Mutational analysis of a minibinder against a YbaB/EbfC family protein

The target was the YbaB/EbfC family nucleoid-associated protein from Amycolatopsis magusensis.

Target sequence: MPDEHRIARTYTELGRAMRSIRISEADPSGAVRITVDAQGKLIDVVTTGLLARLPPEHVGEVVLDCVRRAQARIPGEVSALAKRIMGGDDAEHIATTLRGWFPDAPG

Starting minibinder sequence: MLSLLEVFKKKYDELFKDGEGDDEDMLELAEYIIDYAKEEGKSKKLIAAMEAVEEQFEEGEISAKEAAILFVVAIELH

Predicted structure:
Amino acid sequence: MPDEHRIARTYTELGRAMRSIRISEADPSGAVRITVDAQGKLIDVVTTGLLARLPPEHVGEVVLDCVRRAQARIPGEVSALAKRIMGGDDAEHIATTLRGWFPDAPG
Amino acid sequence: MLSLLEVFKKKYDELFKDGEGDDEDMLELAEYIIDYAKEEGKSKKLIAAMEAVEEQFEEGEISAKEAAILFVVAIELH
């Protein structure tokens, strides 16, 4: 059926687009910037010379805060992507559902 | 009466207890929810969406977590 083929192609396109999601967050001081993918996997960390100004015992919490903030954006990014590819006004509902399932992907 | 999304969530939680699941668990989940939707007479559009997600996962194009997300999207939209 033409509609079934179109839906299958749309979900293939959505899957490909989702693999390209990159979400970056930085700490307020500019010492650290991290990037996560749609799985919430940490795929990049960039540091600057400002890192040396942080107490060493706080570096971990600074990174984790960045990761948590980035991961919290995943439901919204997926929902926006779904809206862009398929249309409609369901993005907020989808985002709300995903937040309930994957509230902070960082675990 | 449980909605399709509630059925999917219940099975997901069973297989991915504590957030720990592998590719075999995801395949079991995908087969389960697709078969369930077919038995319940859900739309052909929904079945096509879910089968496309399962196929991408089986081909290694998306991860188990990405597949679960796309199943939720499909169930919510169709």

All structures and outcomes below were computational predictions, and no affinity was measured.

The first variant combined the binder mutations Glu61→Tyr, Ile69→Tyr and Ala74→Lys, and its predicted affinity fell far below that of the starting design. Originally, Glu61 made a backbone hydrogen bond to target Arg19, Ile69 lay against target Val78, Leu98 and Phe102, and Ala74 touched target Tyr11. The variant could not be placed reliably, so crowding at these largely nonpolar sites was only a possible explanation.

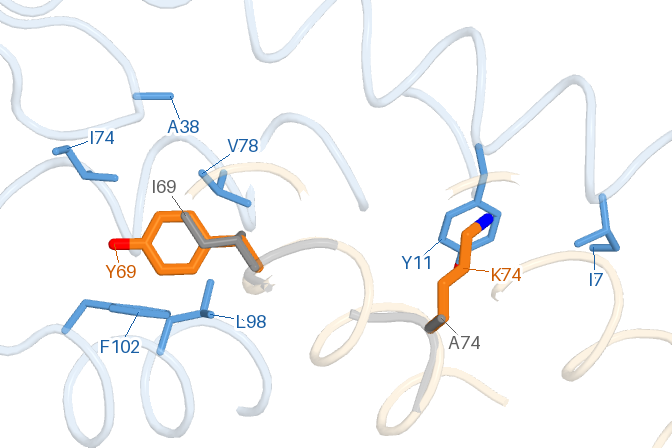
Ile69→Tyr and Ala74→Lys are overlaid on the earlier pose, with old side chains gray, new ones orange and target residues, including Tyr11, Val78, Leu98 and Phe102, blue. Only one of the repeated predictions is pictured each time, with dashes for its possible hydrogen bonds; a bond that most other predictions lack is treated as absent in the text.

Gln56→Tyr, Ile69→Leu and His78→Met also greatly underperformed the starting design in silico. Tyr56 and Met78 both contacted the target, but the hydrogen bonds their predecessors made to target Tyr11 disappeared. Leu69 kept only target Phe102, losing Val78 and Leu98, which suggested that side-chain shape mattered there as well as hydrophobicity.

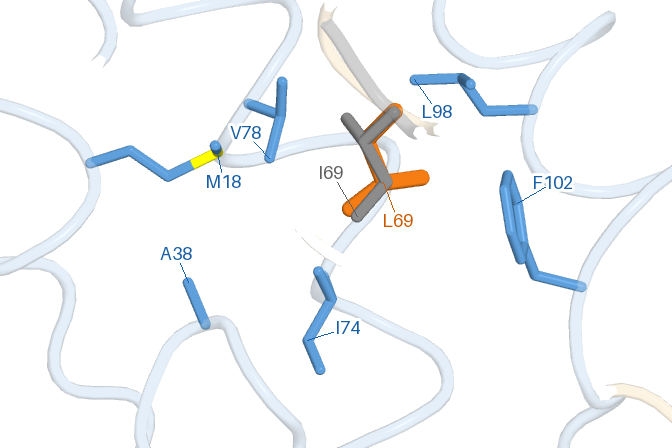
Ile69→Leu is shown with target Met18, Val78, Leu98 and Phe102.

With Ala49→Tyr, Ala52→Asp and Gln56→Arg, predicted affinity decreased sharply. The original residues, on binder helix 3, had faced target Ala8, Tyr11 and Thr12. The variant adopted a different pose, in which Tyr49 and Asp52 hydrogen-bonded to target Trp101 and Arg56 grazed target Thr97. The original arrangement may have been unable to accommodate the added bulk and charge.

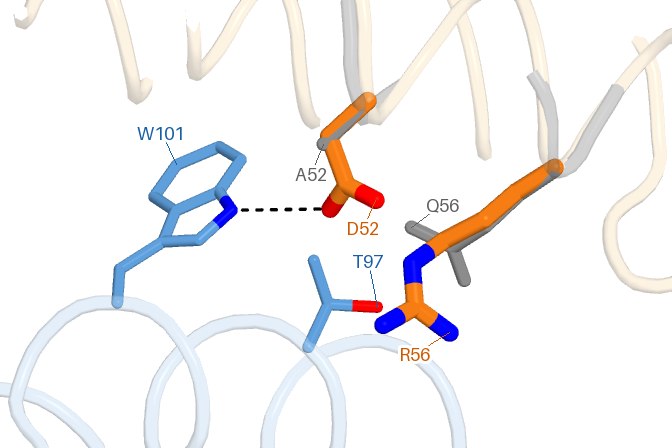
Gln56→Arg and Ala52→Asp appear with target Thr97 and Trp101, with the old binder overlaid on the new pose.

A variant carrying Ala52→Tyr, Ala68→Tyr and Val73→Leu underperformed by a wide margin in silico. Tyr52 hydrogen-bonded to target Thr12, Tyr68 reached target Trp101, Ala105 and Pro106, and Leu73 exchanged target Ile94 for Leu14 and Ala82. However, helix 3 lost contacts with target Glu4 and its hydrogen bond to the target Tyr11 backbone, so the larger residues may have displaced it.

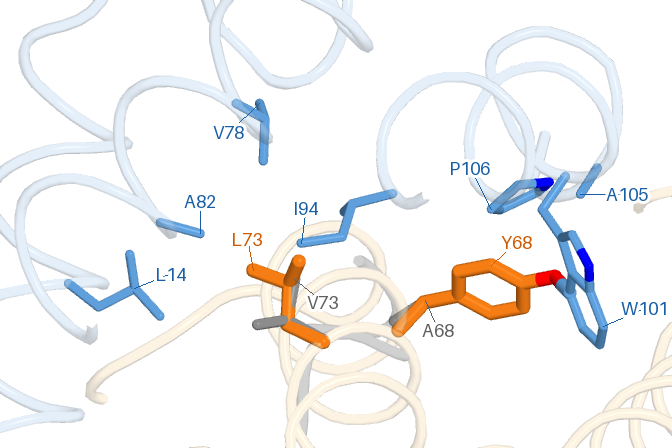
Val73→Leu and Ala68→Tyr are drawn with target Leu14, Ala82, Ile94 and Trp101.

Ile62→Met and Glu76→Asn left predicted affinity about the same, and the starting design remained the current lead. Ile62 had rested on target Gly15, which Met62 only brushed. Asn76 kept contact with target Ile94 but lacked the glutamate's hydrogen bonds to target His93 and Thr97, suggesting that those bonds contributed little overall.

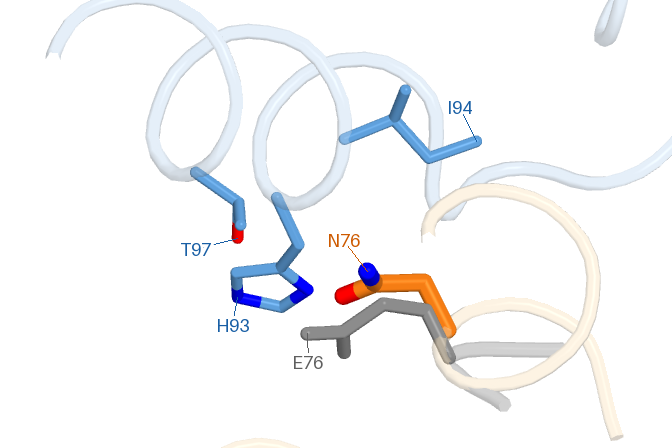
Glu76→Asn is shown beside target His93, Ile94 and Thr97.

Val72→Ile and Val73→Ile increased predicted affinity, and this variant became the current lead. On binder helix 4, Ile72 retained target Leu98 and Trp101 but gave up Thr97, while Ile73 kept target Ile94 and added Tyr11. Binder Ile69 lost target Val78. Each mutation added one carbon while preserving β-branching, which plausibly improved the fit to this hydrophobic surface, although neither was tested alone.

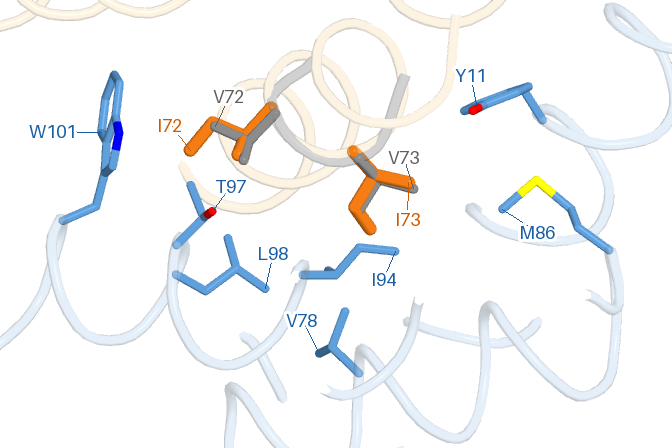
Val72→Ile and Val73→Ile appear with target Tyr11, Ile94, Leu98 and Trp101.

Two charge reversals, Lys9→Glu and Glu76→Lys, roughly matched the current lead in silico and were not retained. Glu9, on helix 1, made only marginal contact with target Trp101, against which the lysine had rested. Lys76 reproduced the glutamate's hydrogen bond to target His93 and its packing with His93 and Thr97, implying little preference for either charge.

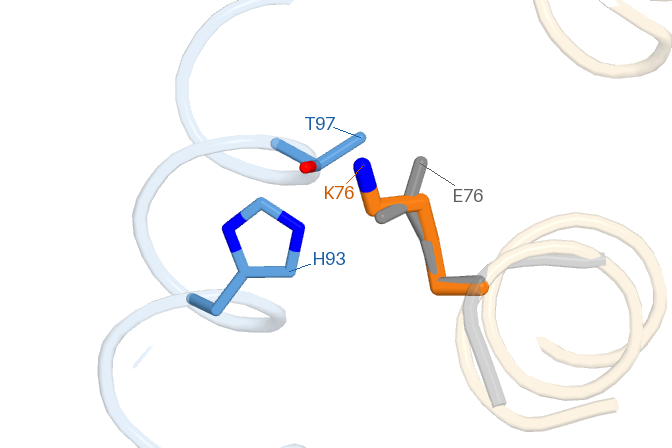
Glu76→Lys is drawn with target His93 and Thr97.

Lys9→Ser and Leu77→Thr caused a large decrease in predicted affinity. In the current lead, Lys9 lay on target Trp101 and Leu77 on target Met86, Asp90 and Ile94. Shorter, polar side chains would be expected to cover less of both surfaces, but no dependable pose was available to confirm this.

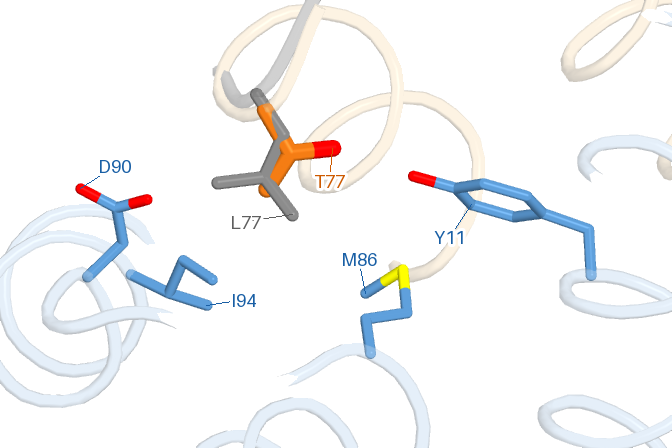
Leu77→Thr is overlaid on the earlier pose, with target Tyr11, Met86, Asp90 and Ile94.

The combination of Lys44→Val, Glu66→Gln and Leu70→Ile underperformed the current lead in silico. Val44 still touched target Glu4, and Gln66 still touched target Met18 and Gln39. Ile70 kept target Met18 but traded Leu14 for Tyr11, while binder Ile73 lost its own Tyr11 contact. Moving the branch point at position 70 may therefore have disturbed the central packing.

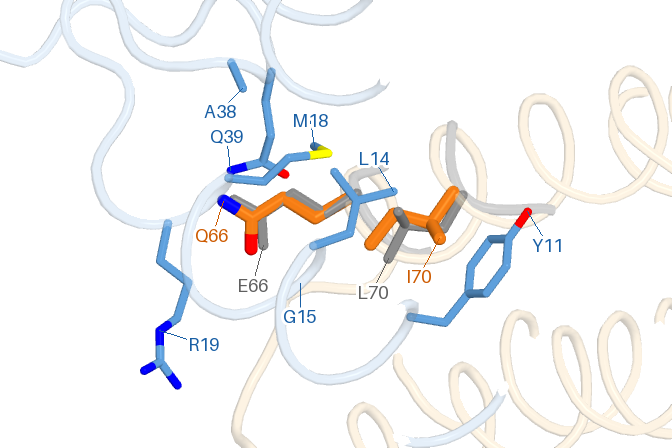
Leu70→Ile and Glu66→Gln are shown with target Tyr11, Leu14, Met18 and Gln39.

The combination of Gln56→Leu and Glu76→Ile outperformed the current lead in silico, and both mutations were carried forward. Leu56 stayed on target Thr12 without the former hydrogen bond to the Tyr11 backbone. Ile76 gave up the bond to target His93 but packed against His93, Ile94 and Thr97. Elsewhere, binder Val53 reached target Tyr11, and binder Glu61 formed a salt bridge with target Arg16. These gains apparently outweighed the lost hydrogen bonds, whose benefit is often offset by the cost of stripping water from polar groups.

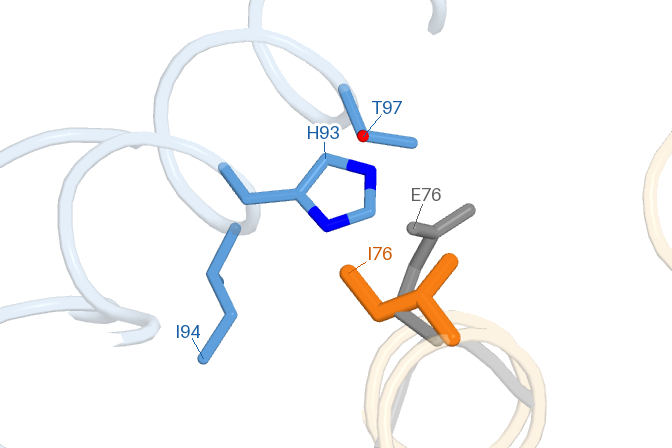
Glu76→Ile appears beside target His93, Ile94 and Thr97.

After Phe8→Tyr and Ala49→Leu, predicted affinity dropped steeply. Tyr8 contacted target Trp101 as the phenylalanine had. Leu49 extended beyond target Tyr11 to Ile7 and Ala8, but binder Lys44, Ala52 and Val53 lost target Glu4, Ala8 and Tyr11, respectively. The leucine may have acted as a wedge where alanine had let the helices approach closely.

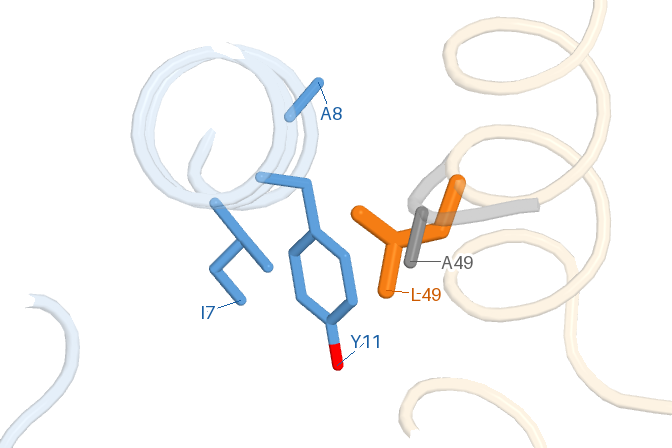
Ala49→Leu is drawn with target Ile7, Ala8 and Tyr11.

Ala48→Ser with Glu61→Tyr decreased predicted affinity. Ser48 kept target Glu4 and added Ile7, although binder Lys44 lost its Glu4 contact. Tyr61, in the loop between helices 3 and 4, preserved the backbone hydrogen bond to target Arg19 but could not form the salt bridge with Arg16, a likely contributor to the decline.

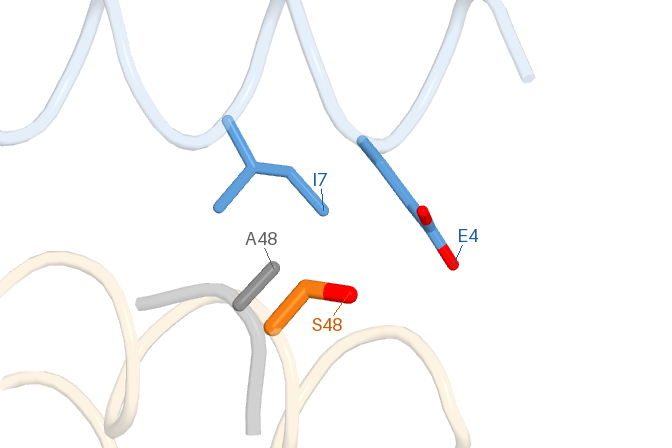
Ala48→Ser is shown with target Glu4 and Ile7.

A variant carrying Leu5→Glu, Lys65→Thr and Glu66→Ile outperformed the current lead in silico and replaced it. Leu5 had scarcely reached target Trp101, whereas Glu5 hydrogen-bonded to it. Thr65 maintained contact with target Gln39, and Ile66 added target Arg19 to the existing Met18 and Gln39 contacts. Binder Leu56 and Ile62 also gained target Gly15 and Arg19, respectively. Isoleucine probably suited the methionine and the aliphatic stem of the arginine, though its contribution was not isolated.

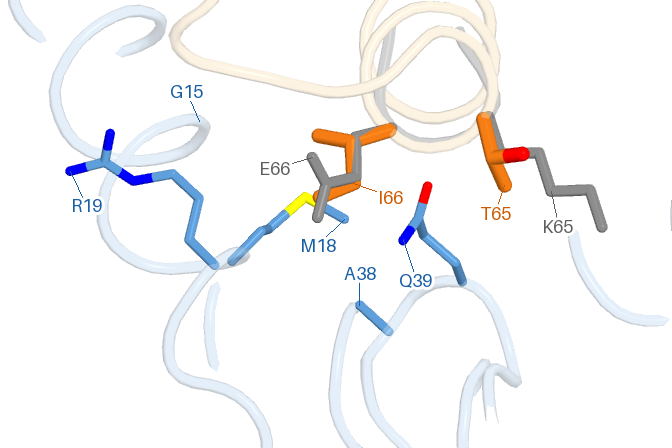
Glu66→Ile and Lys65→Thr appear with target Met18, Arg19 and Gln39.

Together, Ala52→Val, Ile66→Leu and Leu77→Phe lowered predicted affinity. Leu66 exchanged target Met18 for Ala38, and Phe77 kept target Met86 but lost Asp90 and Ile94. Val52 added target Tyr11 to its Ala8 contact, yet helix 3 lost contacts with target Glu4, and binder Glu5 no longer bonded to target Trp101. All three replacements were hydrophobic, pointing to shape as the likely problem.

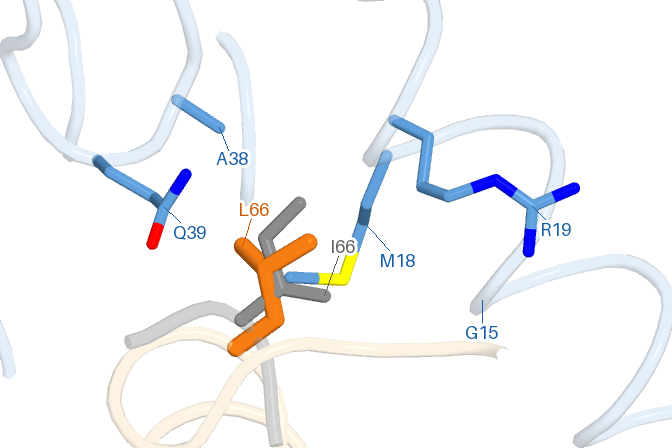
Ile66→Leu is drawn with target Met18, Arg19, Ala38 and Gln39.

Lys9→Glu, Glu61→Phe and Ile73→Leu greatly underperformed the current lead in silico. Glu9 remained against target Trp101. Glu61 had by now formed salt bridges with both target Arg16 and Arg19, but Phe61 kept only the backbone hydrogen bond to Arg19. Leu73 held target Ile94 but lost Tyr11. Lost charge pairing and looser central packing could both have contributed.

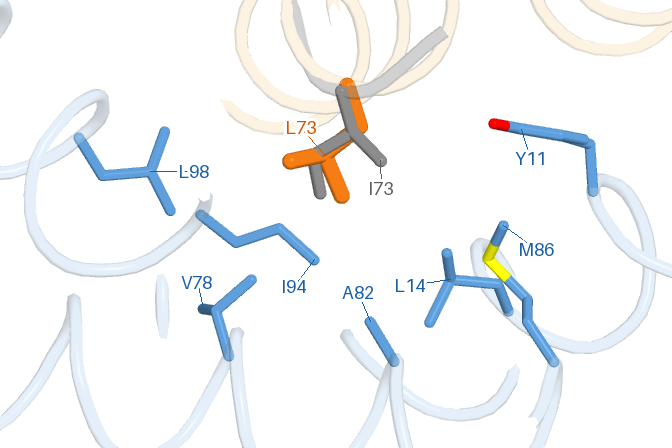
Ile73→Leu is shown with target Tyr11, Leu14, Ala82 and Ile94.

With Lys9→Tyr, Lys45→Phe and Glu61→Met, predicted affinity decreased. Tyr9 still touched target Trp101, but binder Glu5 lost its hydrogen bond and Phe8 its packing there. Phe45 kept target Asp3 and Ile7, added Glu4 and removed a positive charge near target Arg6. Any benefit was apparently outweighed by the changes around Trp101 and by Met61, which lacked both arginine salt bridges.

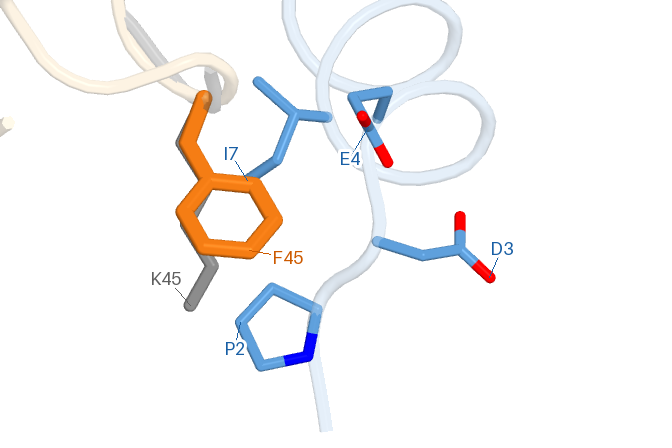
Lys45→Phe appears with target Pro2, Asp3, Glu4 and Ile7.

The best design overall carried Leu5→Glu, Gln56→Leu, Lys65→Thr, Glu66→Ile, Val72→Ile, Val73→Ile and Glu76→Ile. It far outperformed the starting design in silico, and its interface was predicted with confidence.

Final minibinder sequence: MLSLEEVFKKKYDELFKDGEGDDEDMLELAEYIIDYAKEEGKSKKLIAAMEAVEELFEEGEISATIAAILFIIAIILH

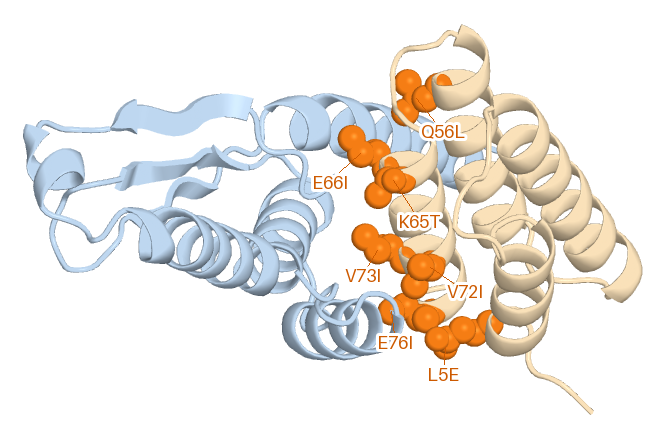
The final complex is shown with the target pale blue, the binder pale orange and side chains that differ from the start as orange spheres.

The predictions favored an aliphatic face on binder helix 4, with isoleucine at 66, 69, 72, 73 and 76 and leucine at 70 and 77, covering target Tyr11, Leu14, Met18, Met86, Ile94, Leu98 and Phe102. Around this core, they favored glutamate at binder position 61 opposite target Arg16 and Arg19, and a hydrogen-bonding glutamate at 5 joining binder Phe8, Lys9 and Tyr12 around target Trp101. On helix 3, they favored leucine at 56 against target Thr12 and Gly15, and small alanines at 48, 49 and 52 against target Glu4, Tyr11 and Ala8.

Variants underperformed in silico whenever they enlarged those alanines, removed the charge at 61, replaced Leu77, or exchanged leucine and isoleucine at 66, 69, 70 or 73. Because mutations were always tested in groups, each positional preference remained an inference, but collectively they favored closely fitting aliphatic side chains over added aromatic bulk.